Editing an antibody against an ASCH domain-containing protein

Target sequence: MVAYSFHEQFADAITSGTKSQTVRVYRRRNPRIGEKLQLFTNLRRRTCRKLLVKDTICTLVDEIEIEISSAISAKIASIVINGIPLSKKEIDDFAHADGFKNGPLGWTAVHAMGSFFKRHHGFGTFHGVVIHWRLSEPLEAAE

Starting antibody Fv: VH: EVQLVESGGGLVQPGGSLRLSCAASGFTLGDYQMSWVRQAPGKGPEWVANINSDGSLTHYVDSVKGRFTISRDNAKNSLYLQMNSLRAEDTAVYYCARTGYPERAFAYWGQGTLVTVSS VL: DIQMTQSPSSLSASVGDRVTVTCRASEFINAYLNWYQQKPGKAPKVLIYAALTLHSGVPSRFSGSGSGTDFTLTISSLQPEDFATYYCQQYNKFPYTFGQGTKLEIK

The predicted pose of the binder on its target:
């Protein structure tokens, strides 16, 4: 069982189900397909909160590279998944699936994702994984 | 709505050439990877070739390498397959199919165009 | 190339039956496996991608399971429109490859 902490800005997207993936750096061990995940905000703090009543199940782990090309604007120059580059549209869809939203004055989900990644990881090439999940269903009593 | 329409199939002798076209509508071709998939009579599908969204990366099944060329013209919203040195075993219905992240499945297919290679 | 072997090659069943079809990869493909349904004269239609995920608009009676080398497609209660040929397809690496198919027929 693997636990992940999220910034509060993603809590509503996770609880509503519009976010069912997260980009992470490599750990000593990534979750295996079928392994249970626990999703929190403020993990290891007094305000720690589990985001979903049901446990989640890891469904897929992709390899990802994200290039942040500008220190000032934090522009996403490319996203590569399992060695295949995403198109401009696919990058936008990815940013939305990862829980980023369009903002005012032409600010896009892609801009928000670039800014978030630059802030947390710096500019240049980020190497990591995309962990996907679905809700586990309660086991019905056998017999 | 997404539509893919293949054309250019027909009867050709061994060693001949054909050029298949696939006209896309309802979406921007340049946003997606595209493949050709063929299906011989009474057989399962066989993936033939793939081209990424801007055309910079292509892949082929070994049996067609050096003979077939996949290409795209994103300005015309069209995909192509140039088939040279055709053989009897190339006889099949040829489909163009759209794929992309995250599914990487062939979710949209054309109706197919028949290629018959016979003397 | 990764060989995909389906079992059984054909299957007879009645409306309302629970049906399973299996697919085995010749090497480890994680969960990079799709399932398709094909009816005569039509192009294949995707049912499931990434082994477990139901494609949009596909009825919930279809489900997928497995990872690694062994995969299963299940139809929980067979309907008249489900009589077709079913194919698995790996996308772990090029060349992408399909199974030989499982033909599902009315008993």
């Amino acid at each position: 069982m693997v636990a992940y902490s999220f910034h509060e800005q993603f809590a509503d997207a996770i609880t509503s189900g519009t976010k069912s993936q997260t980009v992470r750096v490599y750990r000593r061990r990534n979750p295996r397909i079928g392994e249970k995940l626990q999703l929190f905000t403020n993990l290891r703090r007094r305000t720690c909160r589990k985001l979903l009543v049901k446990d989640t199940i890891c469904t897929l782990v992709d390899e990802i590279e994200i290039e942040i090309s500008s220190a000032i604007s934090a522009k996403i120059a490319s996203i590569v998944i399992n060695g295949i580059p995403l198109s401009k549209k696919e990058i936008d869809d990815f940013a939305h699936a990862d829980g980023f939203k369009n903002g005012p004055l032409g600010w896009t989900a892609v801009h928000a994702m670039g800014s978030f990644f630059k802030r947390h990881h710096g500019f240049g090439t980020f190497h990591g994984v995309v962990i996907h999940w679905r809700l586990s269903e309660p086991l019905e009593a056998a017999e | 709505e997404v539509q893919l329409v293949e054309s250019g199939g027909g009867l050709v002798q061994p060693g001949g050439s054909l050029r298949l076209s696939c006209a896309a509508s309802g979406f921007t071709l340049g946003d997606y990877q595209m493949s050709w998939v063929r299906q011989a009579p009474g057989k399962g599908p066989e993936w033939v070739a793939n081209i990424n969204s801007d055309g910079s990366l292509t892949h082929y099944v070994d049996s067609v390498k050096g003979r077939f060329t996949i290409s795209r013209d994103n300005a015309k919203n069209s995909l192509y397959l140039q088939m040279n040195s055709l053989r009897a075993e190339d006889t099949a219905v040829y489909y163009c199919a759209r794929t992309g992240y995250p599914e990487r499945a062939f979710a949209y297919w054309g109706q197919g165009t028949l290629v018959t290679v016979s003397s | 190339d990764i060989q995909m072997t389906q079992s059984p090659s054909s299957l007879s069943a009645s409306v309302g039956d629970r049906v399973t079809v299996t697919c085995r990869a010749s090497e480890f493909i994680n969960a990079y496996l799709n399932w398709y349904q094909q009816k005569p004269g039509k192009a294949p239609k995707v049912l499931i991608y990434a082994a477990l995920t139901l494609h949009s608009g596909v009825p919930s009676r279809f489900s997928g399971s497995g990872s690694g080398t062994d995969f299963t497609l299940t139809i929980s209660s067979l309907q008249p429109e489900d009589f077709a040929t079913y194919y698995c397809q790996q996308y772990n690496k090029f060349p992408y490859t399909f199974g030989q198919g499982t033909k599902l027929e009315i008993k």

The site combines target strand residues (Q21, T59 to D62, I81, R134), loop residues (I33, N82 to S87) and helical residues (K89, E90, D93, F94, A97). Numbering is sequential along each chain and follows no antibody scheme. All structures and binding outcomes here are computed, and none has been tested experimentally.

At the start, heavy-chain Y101 lies against target I81, L86 and F94 and makes a backbone hydrogen bond with E90. Heavy-chain D31 meets target S87 and K89, and heavy-chain R104 forms a salt bridge with target D62. Light-chain Y32 rests on target L60 and hydrogen-bonds to D62, N82 and the V61 backbone.

Step 1. Would swapping the starting design for the heavy-chain Y32E variant improve binding? Prediction: no, a large setback. This CDR-H1 tyrosine only grazes target K89. Glutamate might seem a natural partner for lysine, yet the variant cannot be placed reliably on the target, and so faint an original contact does not explain why.

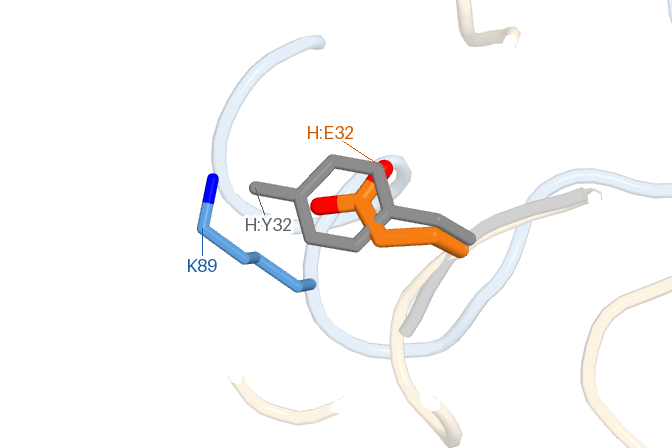
Heavy-chain Y32E beside target K89, with the old side chain gray, the new one orange and target residues blue. The close-ups each come from a single predicted structure, whose polar contacts are dashed; the discussion ignores those that don't recur across predictions.

Step 2. Is there any binding benefit from heavy-chain S53F? Prediction: yes, a clear benefit. Serine in CDR-H2 hardly reaches target S87, whereas phenylalanine lies across P85, L86 and S87. The broad ring probably covers loop surface that serine leaves exposed. S53F is carried forward in the best design so far.

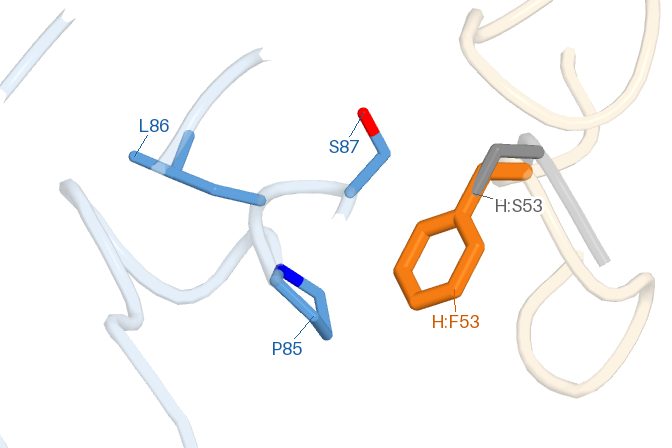
Heavy-chain S53F with target P85, L86 and S87.

Step 3. Up, down or flat: how does heavy-chain N52S with light-chain F94L affect binding? Prediction: far down. Heavy-chain N52 brushes target P85, and light-chain F94, in CDR-L3, rests on target I84. Neither smaller replacement keeps a steady contact. Lost coverage of this loop may matter, but we cannot divide the blame between the edits.

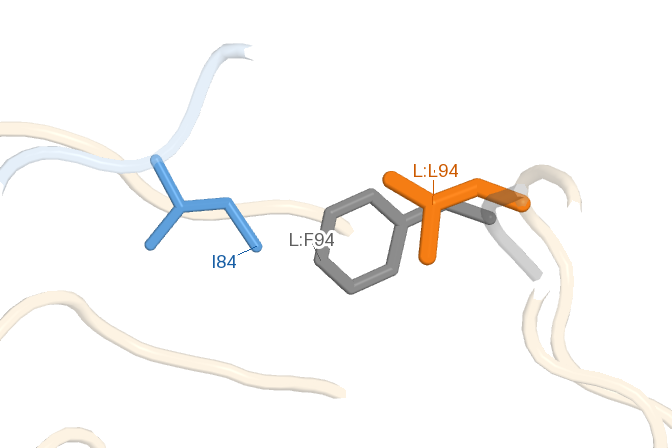
Light-chain F94L with target I84.

Step 4. True or false: heavy-chain Y101G with light-chain N30S strengthens binding. Prediction: false; binding gets weaker. Glycine in CDR-H3 keeps the backbone bond to target E90 but has no side chain to cover I81, L86 and F94. Light-chain S30 still skims target I33 but no longer V61. The antibody shifts, and light-chain F94 leaves target I84. The missing ring is a plausible cause, though it is not tested alone.

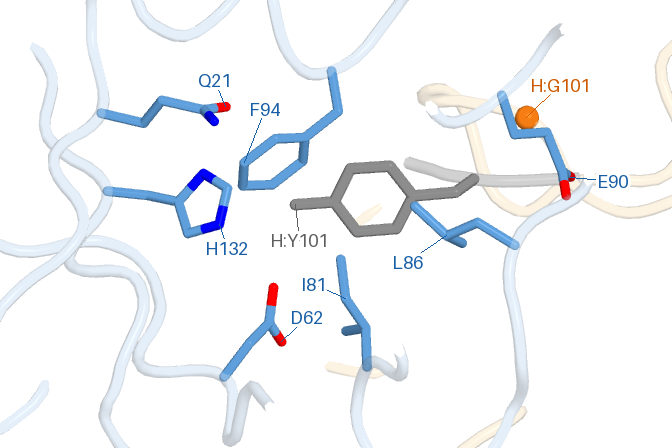
Heavy-chain Y101G amid target Q21, D62, I81, L86, E90, F94 and H132.

Step 5. Is heavy-chain F53I a better binder, a worse binder or equivalent? Prediction: a much worse binder. Phenylalanine covers target P85 to S87, but with isoleucine no dependable binding arrangement emerges. Both are hydrophobic, so shape may be the issue: isoleucine branches near the backbone and has no flat face.

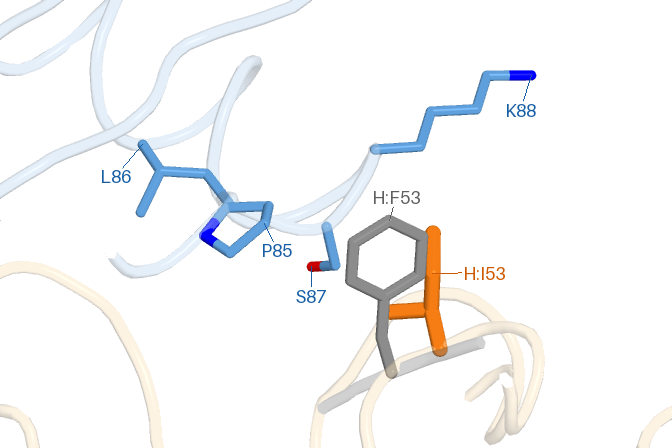
Heavy-chain F53I with target P85, L86, S87 and K88.

Step 6. Does the heavy-chain F53L variant hold the target more tightly? Prediction: seemingly not; its grip loosens greatly. Leucine branches farther out, yet the antibody's position again becomes uncertain. This suggests that the target loop prefers a ring, although it leaves unexplained why the original serine allows a defined complex.

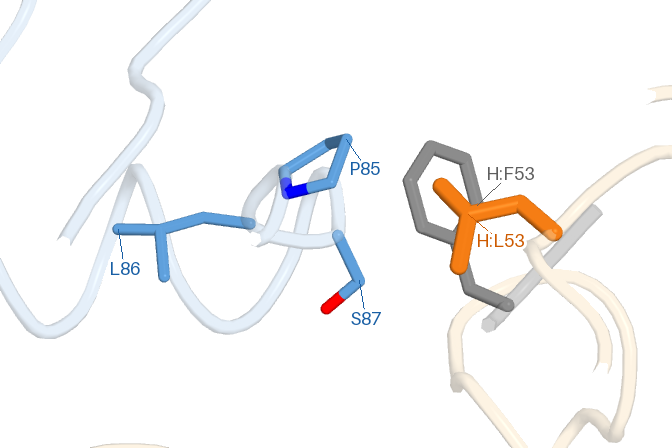
Heavy-chain F53L with target P85, L86 and S87.

Step 7. Would replacing the best design so far with the heavy-chain T99P variant improve binding? Prediction: no, a setback. Neither residue touches the target consistently, but nearby heavy-chain Y101 loses its backbone bond to target E90. Proline restricts the backbone and may distort CDR-H3.

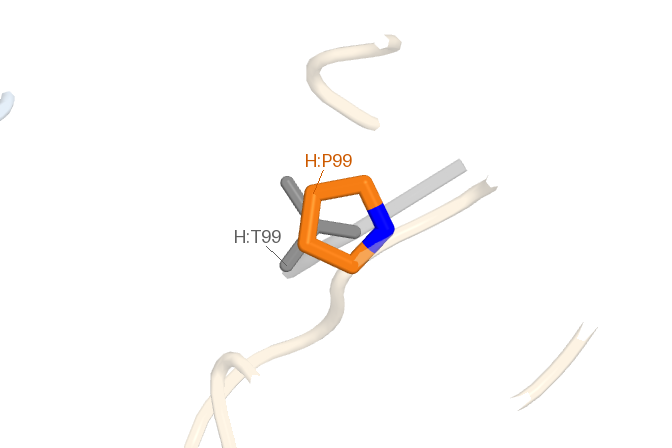
Heavy-chain T99P, with no target residue close enough to draw.

Step 8. Does heavy-chain F53Y bring any binding benefit? Prediction: no benefit, no harm. Tyrosine covers target P85, L86 and S87 as phenylalanine does. This supports the idea that the ring matters, with the hydroxyl adding nothing evident. F53 stays.

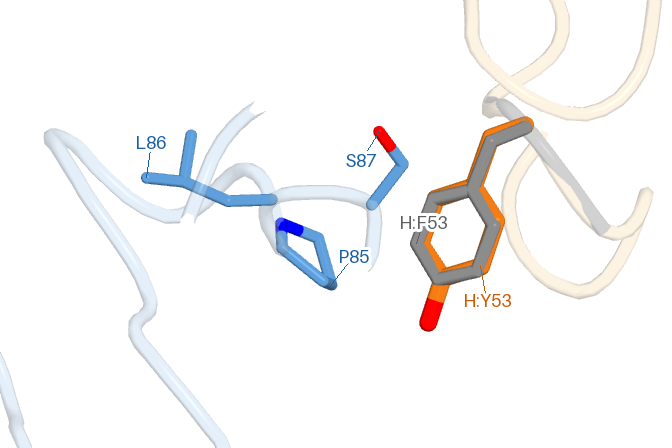
Heavy-chain F53Y with target P85, L86 and S87.

Step 9. Does light-chain Y96D send binding up, send it down or leave it flat? Prediction: flat. This CDR-L3 tyrosine only brushes target I84, and aspartate makes no lasting contact. The position appears to contribute little, and the edit is not kept.

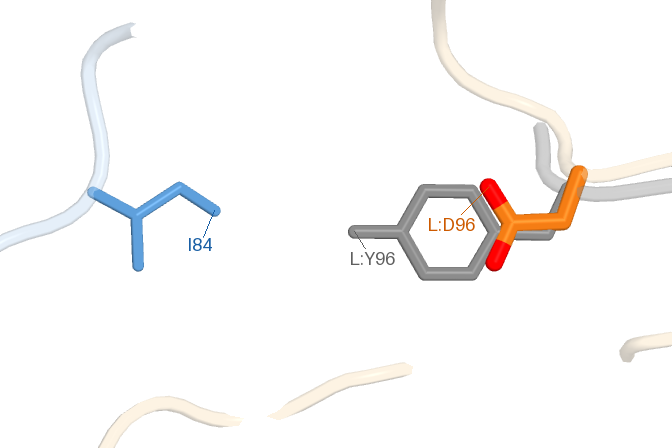
Light-chain Y96D with target I84.

Step 10. True or false: heavy-chain Y32D strengthens binding. Prediction: false; binding weakens. In the best design so far, this tyrosine rests against target K89, and aspartate loses that contact. Both acids have now fared poorly here, perhaps because a ring suits lysine's hydrocarbon stem or helps support CDR-H1.

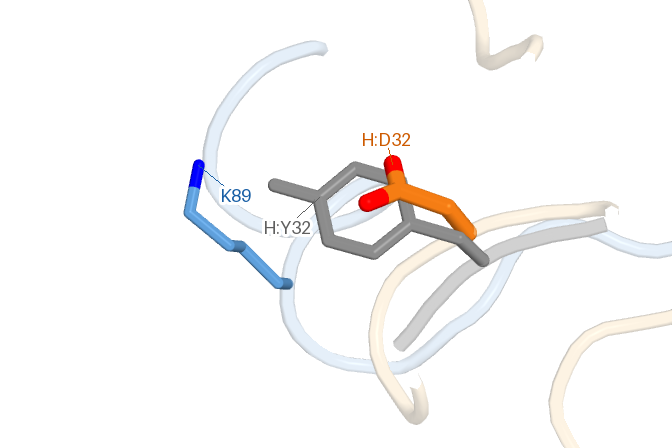
Heavy-chain Y32D with target K89.

Step 11. Evaluate heavy-chain F53R with heavy-chain Y101R: better, worse or equivalent? Prediction: a far worse binder. The rings covering target P85 to S87 and the I81, L86 and F94 patch both give way to flexible, charged chains, and the complex has no trustworthy placement. Burying charge on these largely nonpolar surfaces is probably costly, but either edit could be responsible.

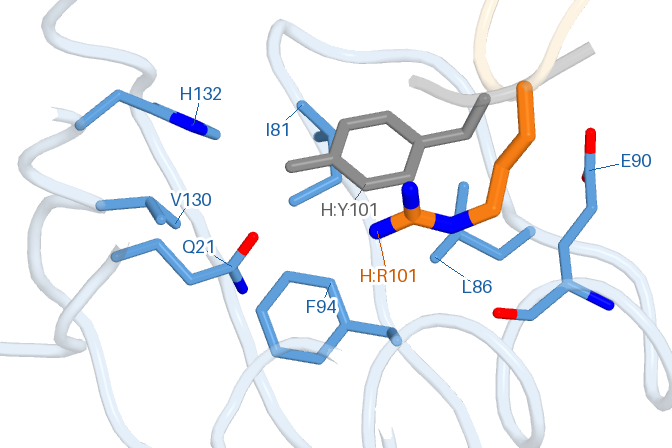
Heavy-chain Y101R, laid onto the earlier design's pose, with target Q21, I81, L86, E90, F94, V130 and H132.

Step 12. Does heavy-chain Y101V with light-chain Y32K give a tighter hold? Prediction: seemingly not; the grip is much looser. No reliable docking results. Valine may be too short to span target I81, L86 and F94, and lysine may be unable to reproduce the CDR-L1 tyrosine's contacts with target L60, V61, D62 and N82. Their separate effects are unknown.

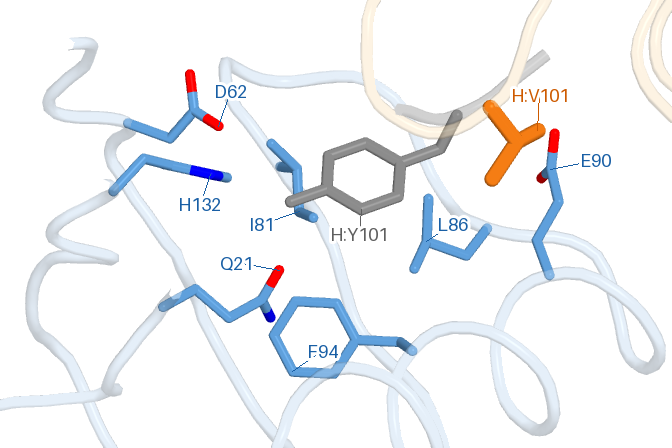
Heavy-chain Y101V amid target Q21, D62, I81, L86, E90, F94 and H132.

Step 13. Would the heavy-chain A105L variant improve on the best design so far? Prediction: no, a setback. Neither side chain has a stable target contact, so the interface offers no explanation. Leucine might crowd the base of CDR-H3.

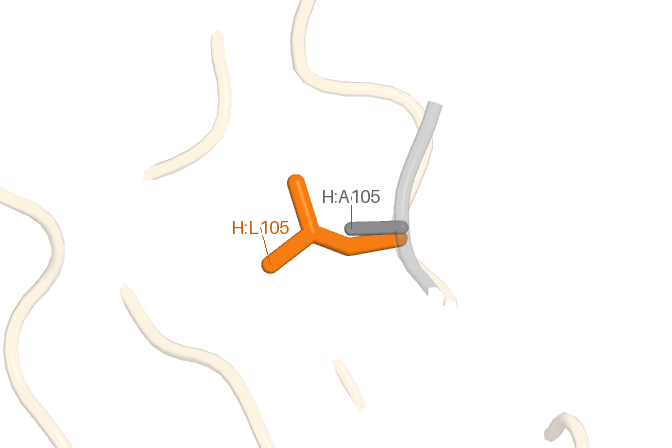
Heavy-chain A105L, with no target residue near enough to show.

Step 14. Any binding benefit from light-chain Y96H? Prediction: neither gain nor loss. The tyrosine's faint contact with target I84 disappears, and light-chain F94 also comes off I84. That contact therefore looks dispensable here, a caution against blaming it alone for step 3. Y96 stays.

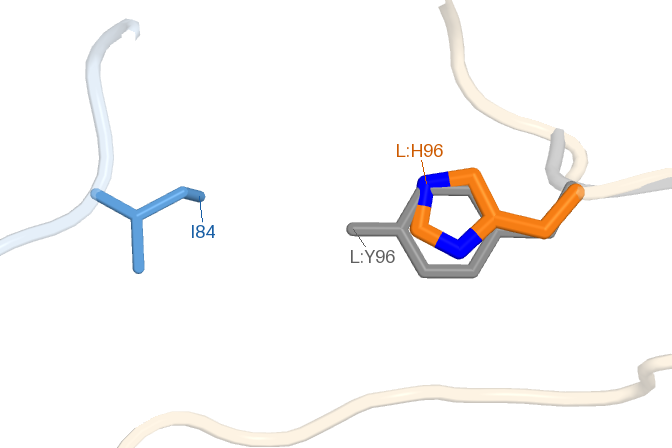
Light-chain Y96H with target I84.

Step 15. Up, down or flat: what does heavy-chain R104Y with light-chain Y32H do to binding? Prediction: up. In the best design so far, heavy-chain R104 no longer pairs with target D62 and merely skims I81; tyrosine lightly touches both I81 and L86. Light-chain H32 keeps the hydrogen bond to target D62 but gives up the L60, V61 and N82 contacts. Meanwhile, light-chain N30 gains a hydrogen bond to the target V61 backbone, and heavy-chain Y101 gains contact with target D93. The interface may settle into a better fit, though neither edit can be credited alone. Both are kept.

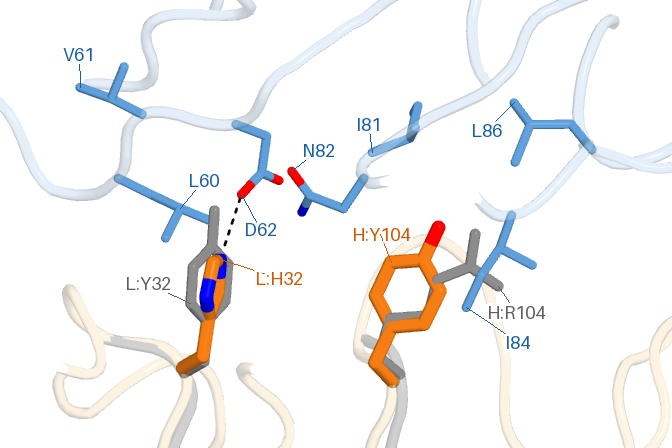
Light-chain Y32H and heavy-chain R104Y with target L60, V61, D62, I81, N82, I84 and L86.

The best design overall carries heavy-chain S53F and R104Y and light-chain Y32H. It is predicted to bind far better than the start, with a confidently modeled interface.

Final sequence: VH: EVQLVESGGGLVQPGGSLRLSCAASGFTLGDYQMSWVRQAPGKGPEWVANINFDGSLTHYVDSVKGRFTISRDNAKNSLYLQMNSLRAEDTAVYYCARTGYPEYAFAYWGQGTLVTVSS VL: DIQMTQSPSSLSASVGDRVTVTCRASEFINAHLNWYQQKPGKAPKVLIYAALTLHSGVPSRFSGSGSGTDFTLTISSLQPEDFATYYCQQYNKFPYTFGQGTKLEIK

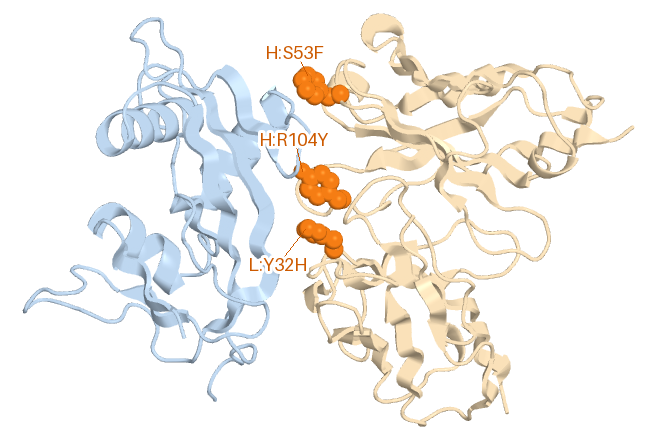
The whole final complex, with the target pale blue, the antibody pale orange and the side chains that differ from the start as orange spheres.

What, then, does this target want? The predictions favor an aromatic ring, phenylalanine or tyrosine, at heavy-chain 53, over target P85 to S87. They favor keeping heavy-chain Y101 across target I81, L86, E90, D93 and F94, although its replacements are tested only alongside other edits. At target D62, they favor a hydrogen-bonding partner at light-chain 32, best as histidine together with heavy-chain Y104.

Around this core, heavy-chain D31 meets target S87 and K89, and light-chain N30 bonds to the target V61 backbone. Heavy-chain Q33 and light-chain F94 cover target I84, light-chain A31 and S67 meet target I33, and light-chain L52 rests on target T59. Light-chain 96 tolerates both replacements tried.

The predictions disfavor isoleucine or leucine at heavy-chain 53, acids at heavy-chain 32, and the paired edits that strip the ring from heavy-chain 101 or shrink heavy-chain 52 and light-chain 94. They also disfavor proline at heavy-chain 99 and leucine at heavy-chain 105, even though neither position steadily touches the target.